# A helical minibinder against a MazG-like protein

The starting design was a 92-residue minibinder that laid two helices against a helical stretch of its target, a MazG-like family protein from Bacillota. Every structure and binding outcome described here was computed, and none was measured in an experiment.

Target sequence: MPELKGKELDITKNVRAIEWLKCELLGAVTLLYRAALRGSEEHILEASAQAVLTVYLLARRLGIGFTRLDAKVKGMVHQSIIEEHELEKWYGDLSAFEQHLDGTKR

Starting binder: SLEKILFFQGMVKMIKFVIKEAKKGLAGLQARRAAVQAQLKKHPGDKQLQQALADLNEWIRRTEDAIAELKQFKAEAKEKVKELKAAYAASQ

Predicted complex (target, then binder):
């Protein structure tokens, strides 16, 4: 019976992790808005990093692996450049991000 | 400037959207808590149900706290819009 208990506990852990990560994501978004409103660069960085980390972990718990999410983001960045996204037109931000993503492939 | 006014107006809109979505999540957690509470009435000593209720109470509390903070930030951003509009009007 320990083996059955272990499997049930593993399923419960996964459901618990998903709900916990949802709370973490909301918390990170809340902090990011606070930091942006107050102009705190250090807190913007911390909240941004927490949000990115949490999204990858949540996606993984929901069945989307890291590589697959990366590929989707790269595709969206490329398509946004083609469609002349406002941030690309104003600042070249999507092109800068695409260059960053290409550099990290090494 | 008009650019700053538009920036904070956009922030207000986005905070409102996040609050709306968080309230949907809160309602879902509350429904799950009610279901666990009903099961606990049938099995009051069940330790897994007790733990699930404790988890749901904590997740609900964290969600409520985030919504309250977002409402405060929305109010602050709205006040900034009012201040900037008054300054813009005075410069005309």
């Amino acid at each position: 019976m320990p083996e059955l208990k272990g499997k049930e506990l593993d399923i419960t852990k996964n459901v618990r992790a998903i709900e916990w990560l949802k709370c973490e994501l909301l918390g990170a978004v809340t902090l990011l808005y606070r930091a942006a409103l107050r102009g705190s660069e250090e807190h913007i960085l911390e909240a941004s990093a927490q949000a990115v980390l949490t999204v990858y972990l949540l996606a993984r718990r929901l069945g989307i692996g890291f590589t697959r999410l990366d590929a989707k983001v790269k595709g969206m960045v490329h398509q946004s450049i083609i469609e002349e996204h406002e941030l690309e037109k104003w600042y070249g931000d999507l092109s800068a991000f695409e260059q960053h993503l290409d550099g990290t492939k090494r | 400037s008009l650019e700053k006014i538009l920036f904070f107006q956009g922030m207000v809109k986005m905070i409102k959207f996040v609050i709306k979505e968080a309230k949907k999540g809160l309602a879902g957690l509350q429904a799950r808590r009610a279901a666990v509470q009903a099961q606990l009435k049938k099995h009051p000593g069940d330790k897994q149900l007790q733990q699930a209720l404790a988890d749901l109470n904590e997740w609900i509390r964290r969600t409520e706290d985030a919504i309250a903070e977002l409402k405060q930030f929305k109010a602050e951003a709205k006040e900034k819009v009012k201040e900037l509009k008054a300054a813009y009007a005075a410069s005309q």

Helix 1 of the binder presented a mostly hydrophobic face. F8 lay against target L37, M11 spanned target Y33, A36 and L37, and M14 and I15 both met Y33. Further along, binder V18 and A22 rested on target V29 and L26, and binder R32 formed a salt bridge with target E19.

Helix 2 ran back alongside it. W59 covered target R16, E19 and C23, while T63 and A66 met target L26, E69 and L70 met target T30, and F73 lay on target R34 and L37. Salt bridges joined binder D55, R62 and E76 to target R16, E24 and R38, respectively.

Each variant carried one substitution in the parent sequence, meaning the best design up to that point.

## Along the target helix from L26 to R16

Versus the parent sequence, the A22E variant was predicted to be by far the weaker binder. Alanine had fitted against target L26, whereas the glutamate version could not be placed reliably on the target. A charge pressed against leucine loses water without gaining a partner, which may explain the result.

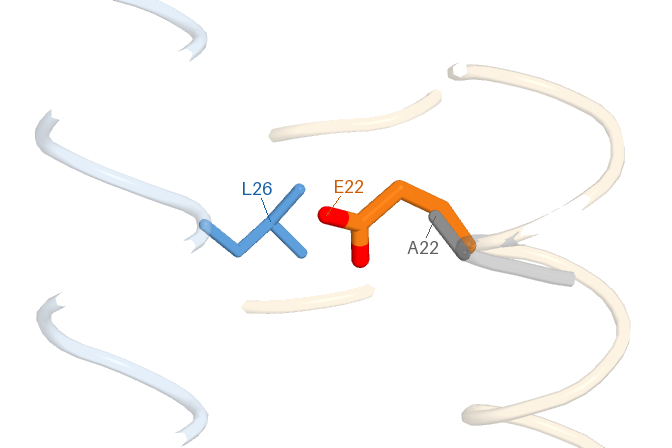
A22E laid onto the parent's pose near target L26, with the old side chain gray, the new one orange and the target's residues blue. Each close-up shows one of several predicted models, with close polar atoms joined by dashes; a bond that most other predictions lack is treated as absent in the text.

The L29R variant was set against the parent sequence, and its predicted binding was about the same. On helix 1, leucine had only grazed target E19, while arginine formed a salt bridge with it and a hydrogen bond to its backbone. Such bonds compete with water and may have brought little net gain. L29 stayed.

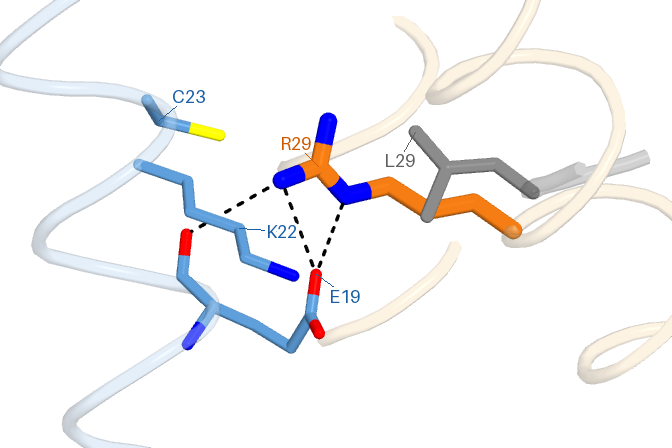
L29R beside target E19, K22 and C23.

The Q48E variant, modelled in complex with the target, was seemingly a stronger binder and became the parent sequence. Glutamine on helix 2 had made no lasting target contact. Glutamate brushed target R16, and binder W59 gained packing against target W20. A negative charge may suit this basic part of the target, although so light a contact was a thin explanation.

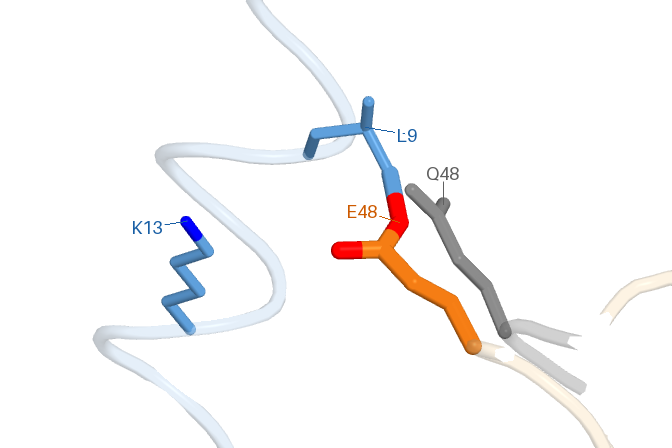
Q48E with target L9 and K13, the old binder laid onto the new pose.

## Helix 2 beside target L37 and R38

Compared with the parent sequence, now carrying E48, the Q72Y variant was expected to be the weaker binder. Both side chains only skimmed target R38, and binder E69 gained a salt bridge with target R34. These contacts did not account for the decline, and Q72 was kept.

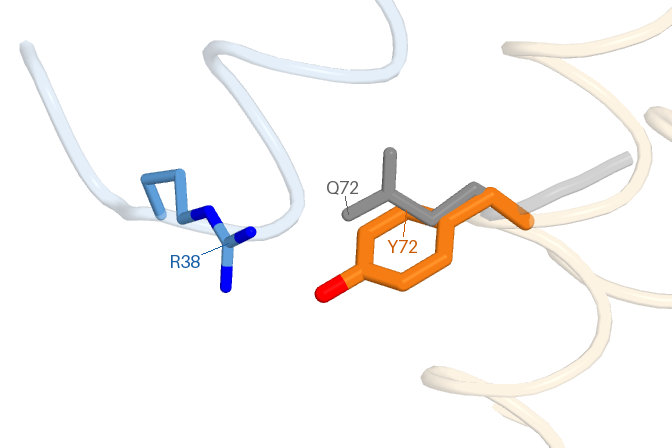
Q72Y next to target R38.

When the A77R variant was set against the parent sequence, its computed binding was far inferior. Alanine had lightly touched target L37, and with arginine no dependable binding arrangement emerged. A long, charged side chain was probably hard to accommodate beside that leucine.

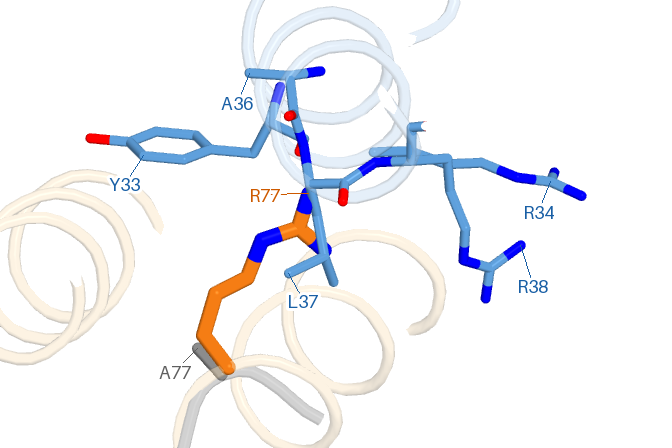
A77R laid onto the parent's pose among target Y33, R34, A36, L37 and R38.

Modelled with the target, the K80I variant seemed no different as a binder. Lysine had no persistent contact in this comparison, and isoleucine only just reached target L37, presumably burying too little surface to matter. The parent sequence retained K80.

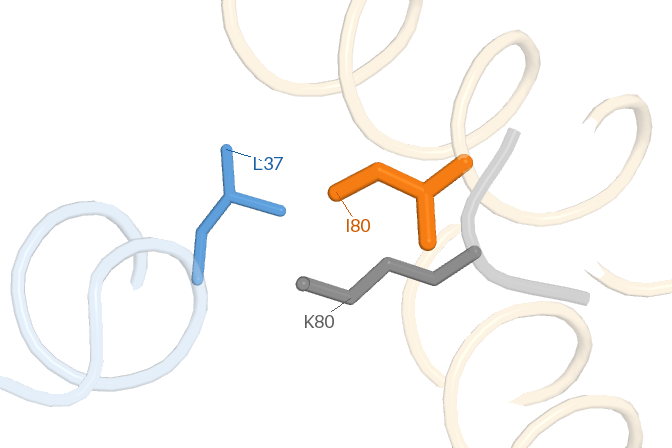
K80I near target L37.

## The patch around target Y33 and L37

Versus the parent sequence, the M14G variant was predicted to be the stronger binder, and it was carried forward along with E48. Methionine on helix 1 had rested against target Y33, which glycine scarcely touched. Less packing and a residue that usually destabilizes helices made this hard to explain. One possibility was that methionine had crowded a ring already contacted by binder M11 and I15.

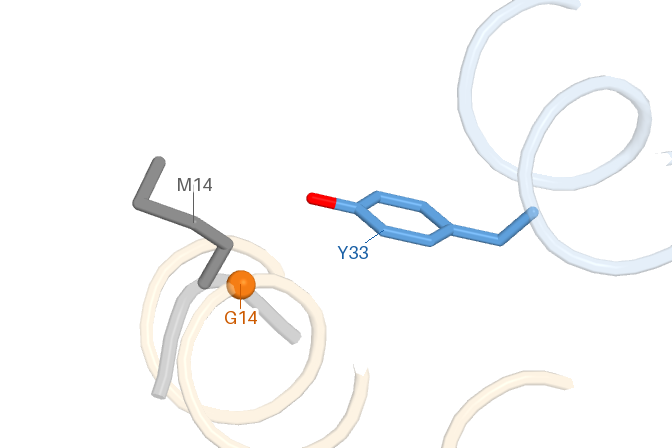
M14G beside target Y33.

The A77P variant was weighed against this new parent sequence, and its predicted binding was much poorer. Alanine's light contact with target L37 gave way to a complex that could not be modelled with confidence. Proline lacks the backbone hydrogen needed within a helix and may have distorted helix 2. Together with A77R, this suggested a need for a small, helix-compatible residue.

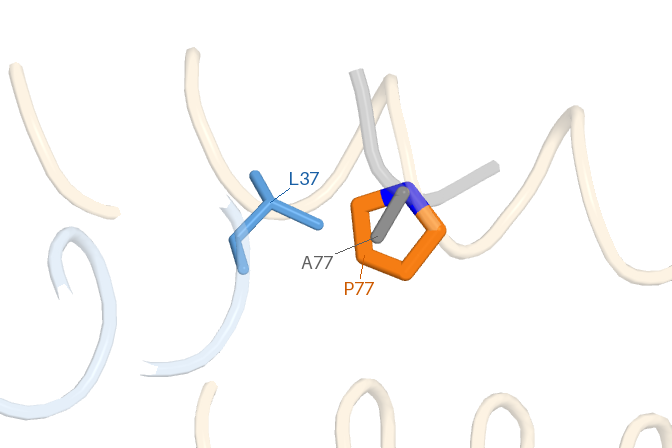
A77P next to target L37.

The F73W variant, modelled on the target, appeared to be a weaker binder and was set aside. Phenylalanine in the parent sequence lay against target T30, R34 and L37. Tryptophan kept only the latter two, and binder K80 lost a contact it had by then made with L37. The larger ring perhaps fitted this surface less well.

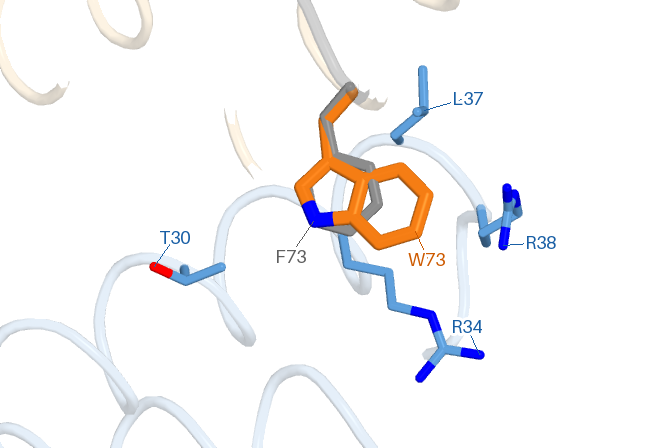
F73W among target T30, R34, L37 and R38.

Relative to the parent sequence, the F73Q variant was expected to bind about equally well. Glutamine kept the contacts with target R34 and L37, added Y33, and replaced packing against T30 with a hydrogen bond to its backbone. Binder E69 gained a salt bridge with target R34, while binder V18 lost contact with Y33. The gains and losses may have cancelled, and the substitution was not adopted.

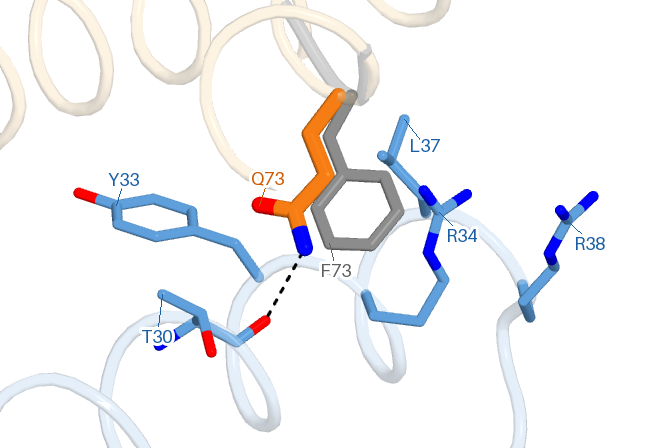
F73Q among target T30, Y33, R34, L37 and R38.

The I15K variant was set against the parent sequence, and its computed binding was far worse. Isoleucine had pressed against target Y33, but the lysine version had no trustworthy placement. Putting a charge into the hydrophobic face of helix 1 probably disrupted its packing.

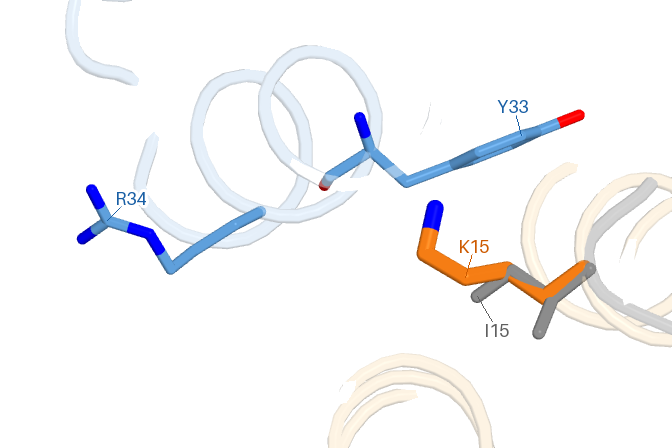
I15K laid onto the parent's pose near target Y33 and R34.

The F73I variant, modelled in the complex, was seemingly a stronger binder and became the parent sequence. Isoleucine exchanged phenylalanine's contact with target T30 for one with Y33, keeping R34 and L37. Binder E69 and E76 both gained salt bridges with target R34, E76 giving up target R38. Binder V18 and K80 lost their packing against Y33 and L37, respectively.

Glutamine had also reached Y33 and allowed the E69 bridge, with no predicted benefit. The advantage might therefore have come from isoleucine's compact hydrophobic shape or from the second bridge to R34.

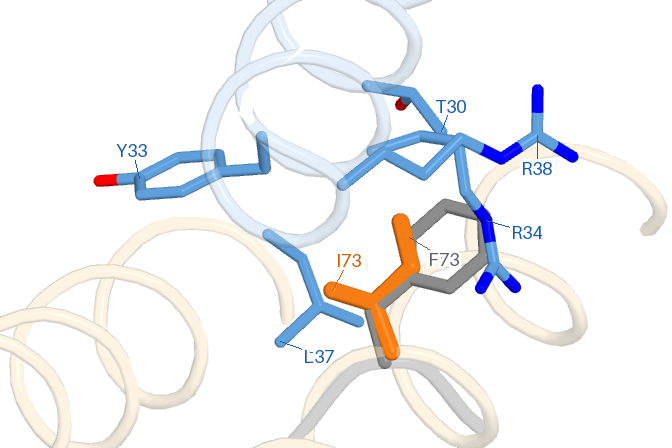
F73I among target T30, Y33, R34, L37 and R38.

## The centre and margins of the interface

Versus the parent sequence, now including I73, the A22F variant was predicted to be the weaker binder. Phenylalanine reached target V29 as well as L26, and binder L70 gained contact with target Y33. However, binder V18 lost V29 and binder A66 lost L26, suggesting that the ring displaced its neighbours. As with A22E, the result pointed to a site suited to a small nonpolar residue.

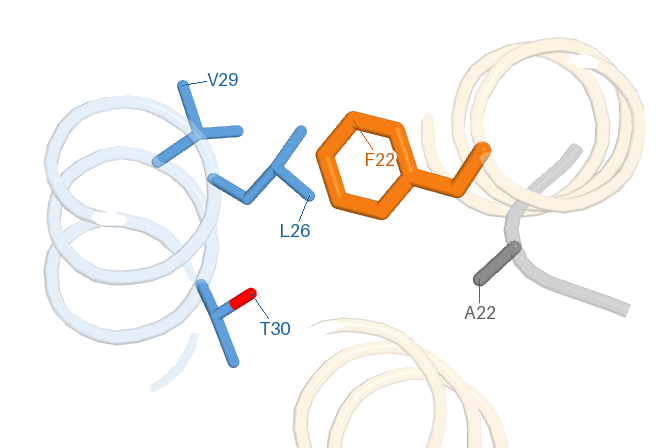
A22F beside target L26, V29 and T30.

The L29Y variant was compared with the parent sequence, and its predicted binding was indistinguishable. Tyrosine replaced leucine's glancing contact with a hydrogen bond to target E19, and binder D55 gained packing against target R16. As with arginine, an added polar bond here seemed to count for little, and L29 remained.

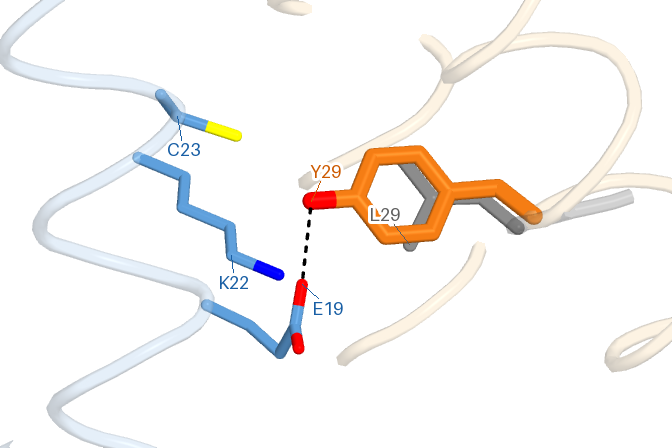
L29Y beside target E19, K22 and C23.

The E48Q variant, modelled with the target, seemed no different as a binder, so E48 stayed. Glutamate now only grazed target L9, and the restored glutamine made no steady contact. The earlier benefit of Q48E may have depended on the surrounding sequence, but the contacts did not settle the question.

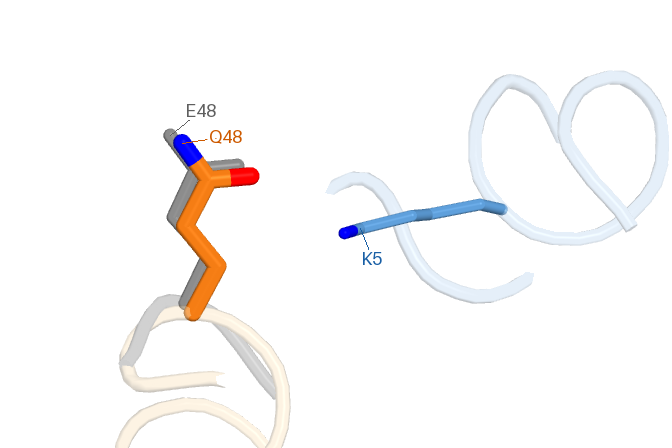
E48Q with target K5, the old binder laid onto the new pose.

Against the parent sequence, the E64K variant was expected to be an equally good binder and was not carried forward. Neither side chain engaged the target consistently from this position on helix 2, which probably explained why the charge reversal was tolerated.

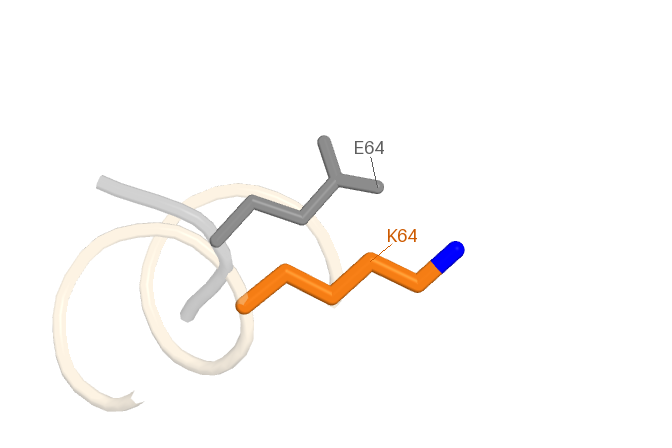
E64K, with no target residue close enough to be drawn.

## The interface as a whole

The best design combined M14G, Q48E and F73I. It was predicted to bind far better than the starting design, and its interface was modelled with confidence.

Final binder: SLEKILFFQGMVKGIKFVIKEAKKGLAGLQARRAAVQAQLKKHPGDKELQQALADLNEWIRRTEDAIAELKQIKAEAKEKVKELKAAYAASQ

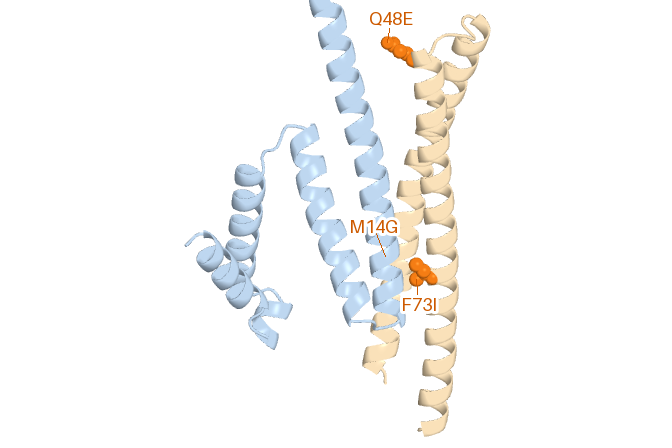
The final complex, with the target pale blue, the binder pale orange and the M14G, Q48E and F73I substitutions marked by orange spheres.

The predictions favored a closely fitting hydrophobic face along target L26, V29, T30, Y33, A36 and L37. Binder F8, M11, I15, V18 and A22 supplied it from helix 1, and A66, L70 and I73 from helix 2, while W59 covered target R16, E19 and C23. Isoleucine was preferred at binder position 73, glycine over methionine at 14, and alanine at 22 and 77.

Around that face, the favored design matched the target's charges. Binder R32 and R62 paired with target E19 and E24, binder D55 with target R16, and binder E69 and E76 with target R34, although none of these binder residues was varied directly.

The predictions argued against lysine at binder position 15, charge or bulk at 22, tyrosine at 72, tryptophan at 73, and arginine or proline at 77. Substitutions at 29, 64 and 80 made little difference. Overall, they favored side chains that fitted the available space over those that merely added contacts.